# Sequence changes in a nanobody against a bacterial isomerase

The target is 1-(5-phosphoribosyl)-5-[(5-phosphoribosylamino)methylideneamino] imidazole-4-carboxamide isomerase from Pseudomonadota.

Target sequence: MRLFQGDFDRQTIYGKDPVALAGSYQTMGFSNLHIVDLDGARSGQQENQAIIRSIIDSSELAVQVGGGIRSAQQLESWLDAGVARVVIGSLAIIRPRLVSEWLVSYGPEKIVLALDVTLDETGTPQLATHGWTRPGNITLWQCIDTYLDVGLQHVLCTDISRDGAMTGPNIELYAQLIGKYPQIQLQASGGVRDINDLKALDRIGLPAAISGRALLDGKIDSTELTTFLPAA

Starting nanobody, numbered sequentially along the chain: QVQLVESGGGLVQVGGSLRLSCVVSGSVSISAYIGWYRQAPGKRREMVADIDKFGGAEYAGSVKGRFTISRDNAKKTSYLQMNNVKPEDTGVYYCRLLSRGEYWGQGTQVTVSS

A model of the two together, with the target as the first chain:
Amino acid sequence: MRLFQGDFDRQTIYGKDPVALAGSYQTMGFSNLHIVDLDGARSGQQENQAIIRSIIDSSELAVQVGGGIRSAQQLESWLDAGVARVVIGSLAIIRPRLVSEWLVSYGPEKIVLALDVTLDETGTPQLATHGWTRPGNITLWQCIDTYLDVGLQHVLCTDISRDGAMTGPNIELYAQLIGKYPQIQLQASGGVRDINDLKALDRIGLPAAISGRALLDGKIDSTELTTFLPAA
Amino acid sequence: QVQLVESGGGLVQVGGSLRLSCVVSGSVSISAYIGWYRQAPGKRREMVADIDKFGGAEYAGSVKGRFTISRDNAKKTSYLQMNNVKPEDTGVYYCRLLSRGEYWGQGTQVTVSS
Repeated sequence: MRLFQGDFDRQTIYGKDPVALAGSYQTMGFSNLHIVDLDGARSGQQENQAIIRSIIDSSELAVQVGGGIRSAQQLESWLDAGVARVVIGSLAIIRPRLVSEWLVSYGPEKIVLALDVTLDETGTPQLATHGWTRPGNITLWQCIDTYLDVGLQHVLCTDISRDGAMTGPNIELYAQLIGKYPQIQLQASGGVRDINDLKALDRIGLPAAISGRALLDGKIDSTELTTFLPAA
Repeated sequence: QVQLVESGGGLVQVGGSLRLSCVVSGSVSISAYIGWYRQAPGKRREMVADIDKFGGAEYAGSVKGRFTISRDNAKKTSYLQMNNVKPEDTGVYYCRLLSRGEYWGQGTQVTVSS
């Protein structure tokens, strides 16, 4: 299992020395940065791209970025900045034809679908959408099946039903995803409380996990993380 | 080799009806989207209708209520039912498949005469 650095956000981007911080994560053994929650202001996007380009040019880190991407022009701008992947969230549910065209046009290796789910009363993962005027009535399975037809490779899945519960990540959901879609490069995000949660995710064969703030706040020993950092 | 073959084009009078068919053949599996595009003389190719594998259809505003897209997944075929045709519906109609690639038919001419 690979561990992505996911605590690199807008506050970090505008911090004292984001290039040096990214270099320190590479020294720790990270090979991937996951950067989301970028502000949607047009001038803010240009500044974010310049900083992210500097990180890419000064390191060997693979960077994936998301937040506010709604047009092909915005997607192309990130790819031109040298990001490894662009993360597409609610647009994948609201405009599935457009995102399917992007998977074909830009290549499935360049796009990650961030699919947030809640489990219904029968345990079926239902897609959650913010800002959609109609509730999502599409299952995670239906969504992935549609996108497999256009070559989907990368899925970031978050079970938002586990919203601060002390039960950790949804191991059963990720195991189901791995079993149904062995061709998908699955990324797990959220719910990691300690090293035992990382070990549980690794045991089921999960390809990747996104590290959160709790990891960096010393809830997990950095020497224990070396198991999940293949460069170290 | 993936092939898309349109049929059913031709001459139709204003207010008349026409049904286009697109048969998909080759080693492509069940497609995510199949649709119809048209190109009028001197104009750019535009989307007319598109349908996903669950039957969800989208239409251009200019054809909404007059045209109906359908698909038969067992026959790998899409249909475009064109009703109440207008002179502005004249053009070459292309079938498009979006799957692991983008595939186009060679087109079929539709001419609406008064």

All structures and outcomes here are computed predictions, and real binding may differ.

1. The first mutant changes the nanobody's aspartate 50 to glycine in CDR2 and arginine 96 to lysine in CDR3. Asp50 forms a salt bridge with target Arg97, while Arg96 sits near that same positive charge and pairs with target Glu101. This variant is likely to bind far less avidly than the starting design, which remains the parent sequence. No reliable complex emerges. Losing the carboxylate beside Arg97 is a plausible cause, but the shorter lysine may also reach Glu101 poorly.

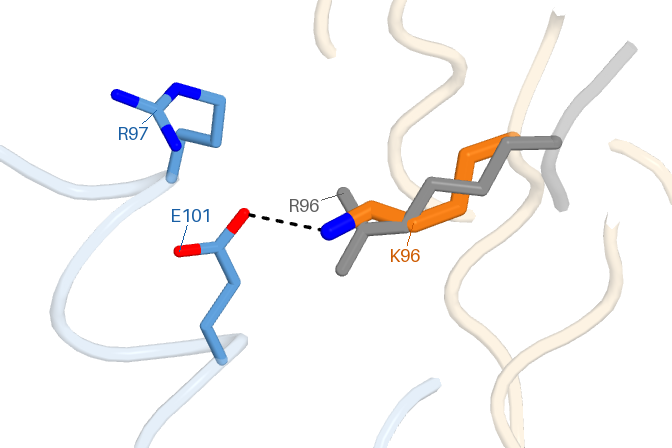
Arginine 96 to lysine, with the old side chain gray, the new one orange, and target Arg97 and Glu101 blue. Each close-up shows one of several predicted models, with close polar atoms joined by dashes; some don't hold up in repeat predictions, and the text doesn't count them.

2. Isoleucine 30 to tyrosine changes a CDR1 residue that only grazes target Asp149. It would seem that this leaves predicted affinity about where it was, so isoleucine stays. The tyrosine finds no lasting partner, which probably explains why its extra bulk buys nothing.

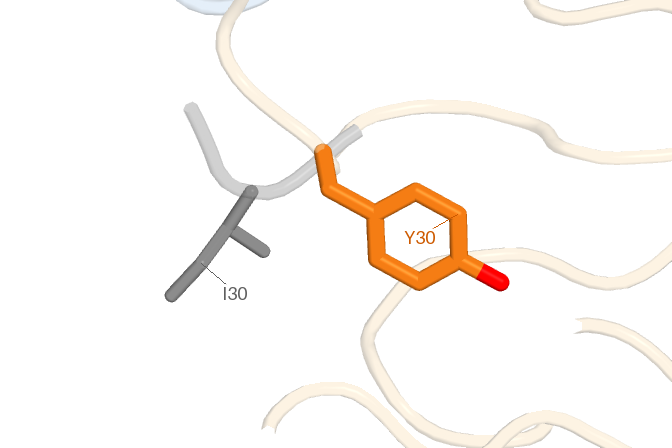
Isoleucine 30 to tyrosine, with no target residue near enough to draw.

3. Lysine 53 to arginine changes a CDR2 residue that forms a salt bridge with target Asp149 and a hydrogen bond to the backbone of target Asp145. The prediction is essentially no change from the parent sequence, which is kept. Arginine preserves the bridge and trades the hydrogen bond for packing against target Asp145 and Thr146. Either positive side chain appears to suit this acidic patch.

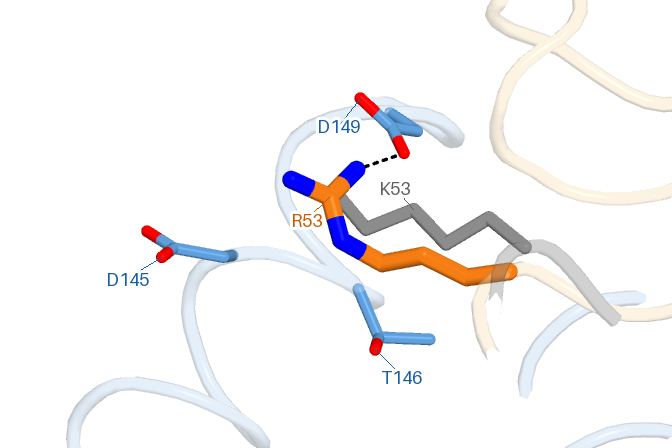
Lysine 53 to arginine, with target Asp145, Thr146 and Asp149.

4. This mutant combines glycine 56 to phenylalanine in CDR2 with serine 99 to glycine in CDR3. Gly56 has no stable contact, while Ser99 hydrogen-bonds to the backbone of target Asp149. The variant is expected to bind more avidly and becomes the parent sequence. Phe56 lies against target Arg134, Gly99 skims the surface, and the nanobody's Lys53 gains packing with target Asp145. An aromatic ring against arginine is often favorable, and glycine may let CDR3 settle, but neither change can be credited alone.

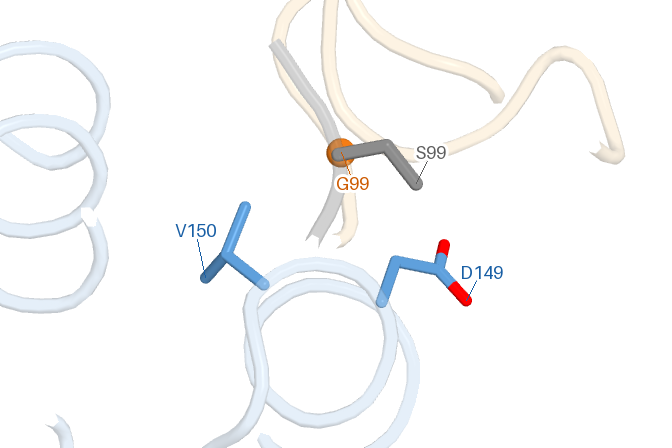
Serine 99 to glycine, with target Asp149 and Val150.

5. Phenylalanine 54 to tyrosine adds a hydroxyl to a CDR2 ring resting on target Gln142. Modelled affinity seems to stay where it was, and the change is not carried forward. The ring still meets Gln142, and the nanobody's Ala32 now leans on target Asp149. The hydroxyl apparently adds little here.

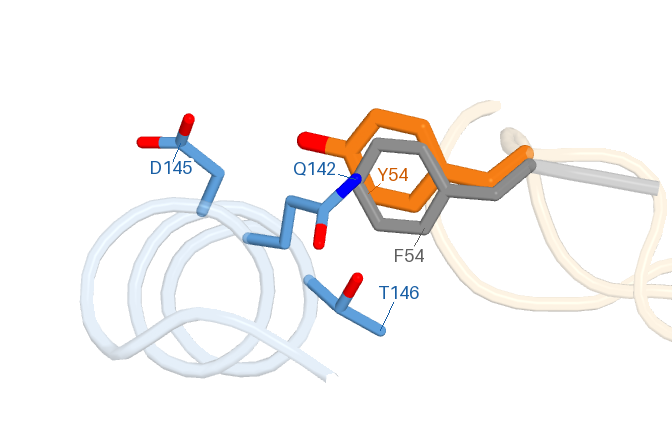
Phenylalanine 54 to tyrosine, with target Gln142, Asp145 and Thr146.

6. Leucine 98 to tyrosine changes a CDR3 residue nestled against the target's helical Ser100, Glu101 and Val104. The prediction is a large regression from the parent sequence, so leucine stays. The mutant cannot be placed on the target with confidence. I suspect that a long, rigid ring with a polar tip does not fit the space leucine fills.

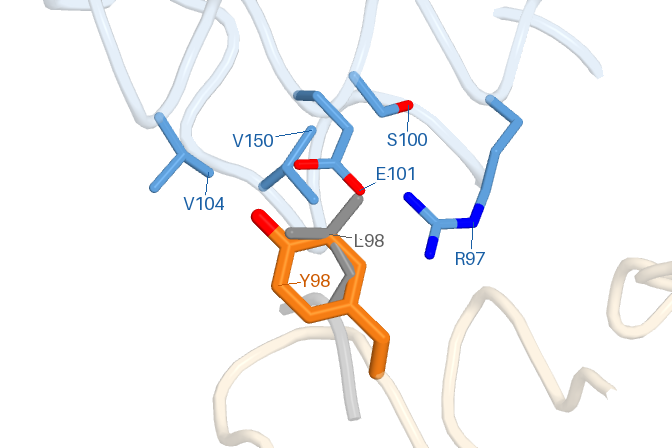
Leucine 98 to tyrosine, with target Arg97, Ser100, Glu101, Val104 and Val150.

7. Phenylalanine 56 to tyrosine comes with glutamate 58 to glycine, both in CDR2. Phe56 contacts target Arg134, and Glu58 forms a salt bridge with target Arg97. This variant is likely to bind much less avidly than the parent sequence and is set aside. Tyr56 keeps the Arg134 contact and the nanobody's Tyr33 gains a hydrogen bond to the Arg97 backbone, but Gly58 holds on to nothing. The lost bridge is the likelier cause, though this pair cannot establish that.

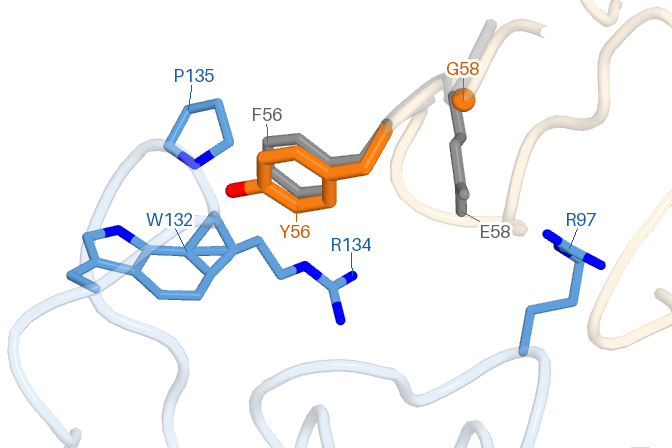
Phenylalanine 56 to tyrosine and glutamate 58 to glycine, with target Arg97, Trp132, Arg134 and Pro135.

8. Alanine 32 to serine changes a CDR1 residue in light contact with target Thr146, Asp149 and Val150. This would seem to leave computed affinity much the same, and alanine is retained. Serine brushes only Asp149. The nanobody's Arg96 gains packing with target Glu101, while its Tyr33 and Lys53 lose packing with target Thr146 and Asp145, respectively. These shifts may roughly cancel.

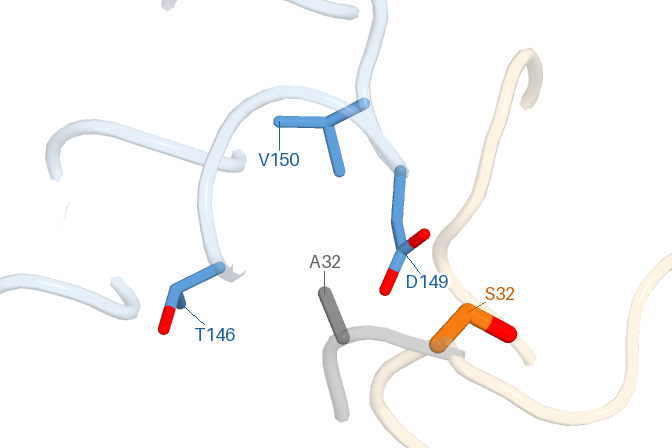
Alanine 32 to serine, with target Thr146, Asp149 and Val150.

9. Aspartate 50 to threonine and phenylalanine 54 to glutamate change CDR2 residues that sit against target Arg97 and Gln142, respectively. The modelled result is a steep regression, and the parent sequence stands. There is no dependable binding orientation to inspect. Threonine removes a negative charge near Arg97, while glutamate replaces a ring with an acid near target Asp145, so either could be responsible.

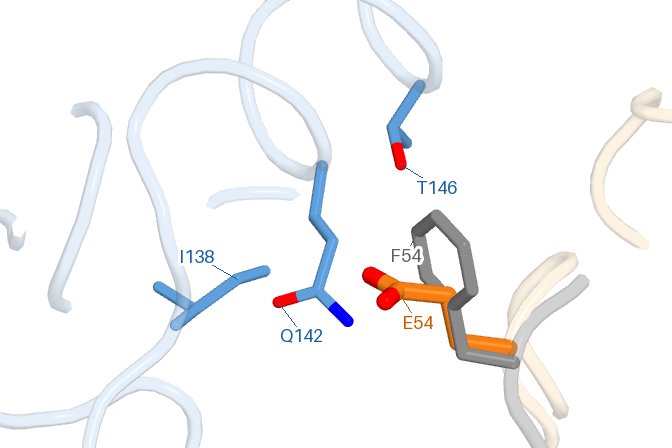
Phenylalanine 54 to glutamate, overlaid on the parent's pose, with target Ile138, Gln142 and Thr146.

10. This mutant pairs aspartate 52 to phenylalanine with phenylalanine 56 to tyrosine in CDR2. Asp52 hydrogen-bonds to target Trp132 and forms a salt bridge with target Arg134, which Phe56 also touches. The variant is predicted to bind far less avidly than the parent sequence, and neither change is kept. Its placement is uncertain. Phenylalanine can supply neither of the aspartate's polar interactions, a reasonable explanation, although Tyr56 is also present in mutant 7 and may contribute.

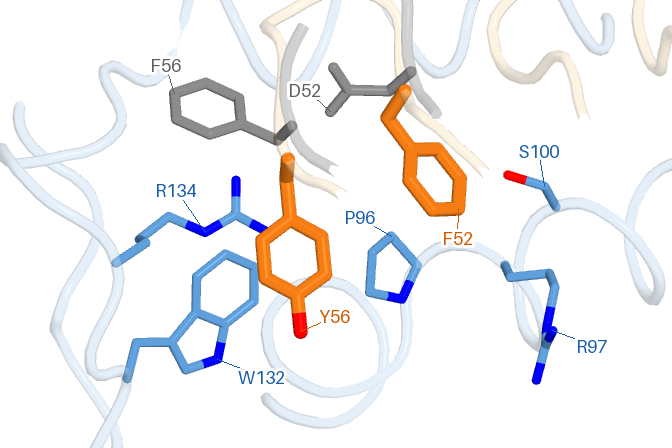
Aspartate 52 to phenylalanine and phenylalanine 56 to tyrosine, with target residues including Arg97, Trp132 and Arg134.

11. Phenylalanine 54 to tyrosine now accompanies glutamate 102 to threonine in CDR3. Phe54 rests on target Gln142, and Glu102 just reaches target Val104. It would seem that the pair leaves predicted affinity higher, and it becomes the parent sequence. Tyr54 lightly contacts target Gln142, Asp145 and Thr146, Thr102 still grazes Val104, and the nanobody's Tyr33 gains a hydrogen bond to the backbone of target Arg97. Since Tyr54 alone is neutral in mutant 5, Thr102 appears to matter, by itself or with the tyrosine. Its own contacts do not explain why.

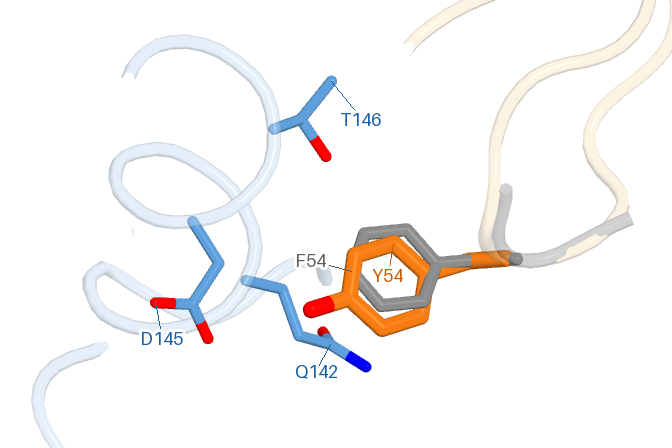
Phenylalanine 54 to tyrosine, beside target Gln142, Asp145 and Thr146.

12. Tyrosine 33 to threonine changes a CDR1 residue that lies across target Arg97, Ser100 and Thr146 and hydrogen-bonds to the Arg97 backbone. The prediction is a major regression from the parent sequence, so tyrosine stays. No convincing complex is found. Threonine is presumably too short to span both target helices or reach that backbone.

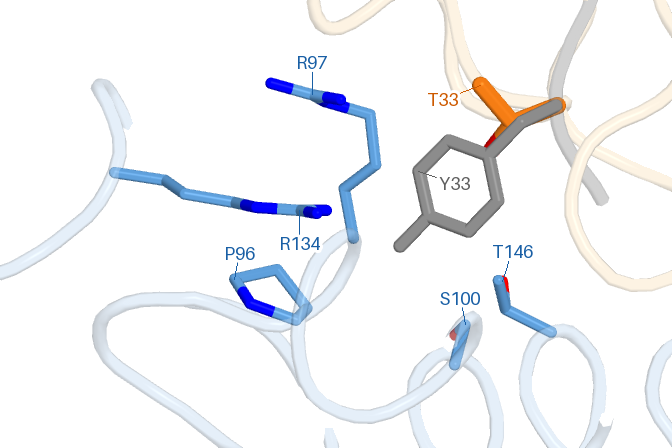
Tyrosine 33 to threonine, overlaid on the parent's pose, with target residues including Arg97, Ser100 and Thr146.

13. Glutamate 58 to glycine, this time alone, changes the CDR2 salt-bridge partner of target Arg97. The variant is likely to bind far less avidly than the parent sequence and is dropped. Gly58 makes no persistent contact, and framework Tyr37 loses its hydrogen bond to Arg97. The nanobody's Asp50 picks up a bridge to that arginine, apparently without compensating. Glu58 may therefore position Arg97 as well as balance its charge, and its loss could account for mutant 7.

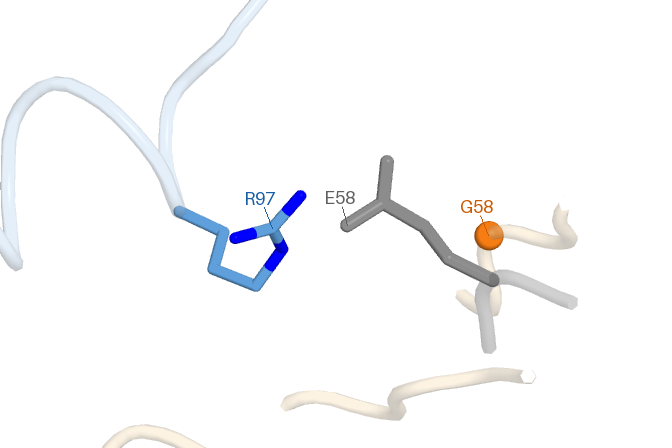
Glutamate 58 to glycine, with target Arg97.

14. Isoleucine 30 to glycine removes the CDR1 side chain that grazes target Asp149. Modelled affinity appears higher, and this mutant becomes the parent sequence. Gly30 itself remains marginal, but the backbone of neighboring Ser31 now hydrogen-bonds to Asp149. Given that tyrosine here makes no difference, I infer that bulk contributes little and that glycine's flexibility lets the loop present its backbone.

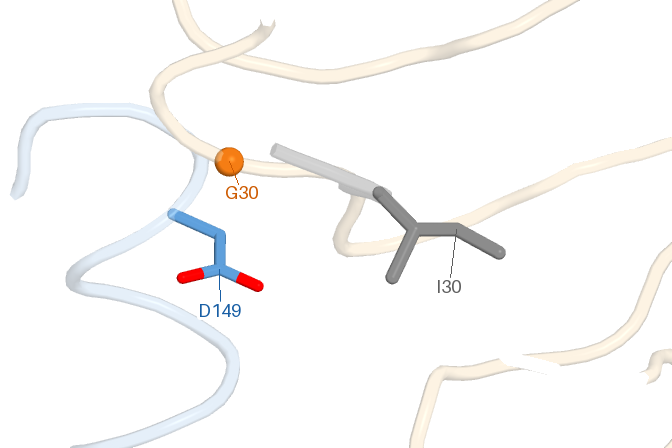
Isoleucine 30 to glycine, with the earlier nanobody overlaid on the new pose beside target Asp149.

15. Tyrosine 33 to lysine in CDR1 is combined with glycine 99 to serine in CDR3. Tyr33 spans target Arg97, Ser100 and Thr146, while Gly99 skims target Val104, Asp149 and Val150. The computed outcome is a large regression, and the parent sequence is kept. No trustworthy pose remains. Ser99 is tolerated in the starting design, so suspicion falls on lysine, which removes the ring and brings positive charge near Arg97, though the changes are not separated here.

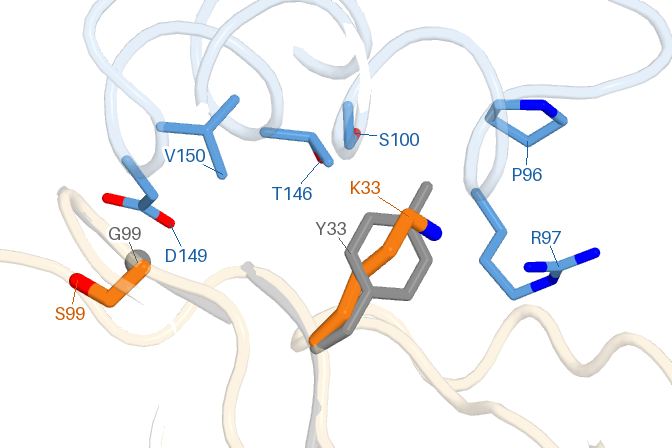
Tyrosine 33 to lysine and glycine 99 to serine, with target residues including Arg97, Ser100, Thr146 and Asp149.

The best design is mutant 14, which carries Gly30, Tyr54, Phe56, Gly99 and Thr102. It is predicted to bind far better than the starting nanobody, with a confidently modelled interface.

Final sequence: QVQLVESGGGLVQVGGSLRLSCVVSGSVSGSAYIGWYRQAPGKRREMVADIDKYGFAEYAGSVKGRFTISRDNAKKTSYLQMNNVKPEDTGVYYCRLLGRGTYWGQGTQVTVSS

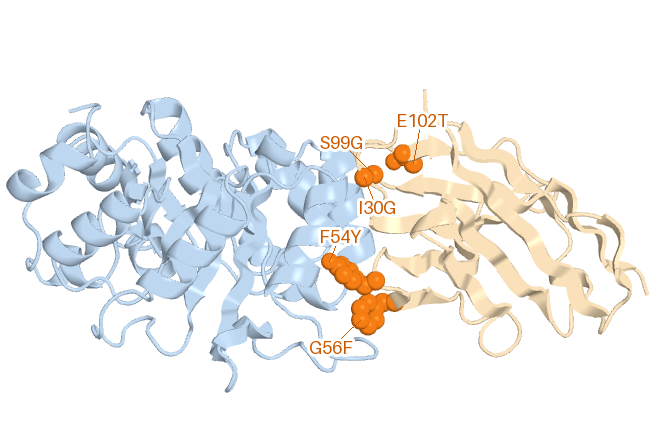
The final complex, with the target pale blue, the nanobody pale orange, and side chains that differ from the start as orange spheres.

The predictions favor a binder that surrounds target Arg97, with an acid at position 58, a tyrosine at 33, and support from Tyr37, Met47 and Asp50. They also favor a compact hydrophobic residue, Leu98, against target Ser100, Glu101, Val104 and Val150. Single changes make the case clearest for positions 33, 58 and 98. Paired changes suggest keeping an acid at 52 for target Arg134, and phenylalanine at 56, which in the final complex rests on target Pro135.

Around target Asp149, the favored partners are a positive side chain at 53, either lysine or arginine, and backbone hydrogen bonds from the nanobody's Ser31 and Arg100, the former apparently helped by glycine at 30. Either phenylalanine or tyrosine at 54 suits target Gln142, with the final tyrosine also hydrogen-bonding to target Asp145. Gly99 and Thr102 belong to favored combinations, though their roles are unclear. The predictions argue against stripping the acids that face the target's arginines, replacing the ring at 33 with a short or positive side chain, or putting a bulky aromatic at 98.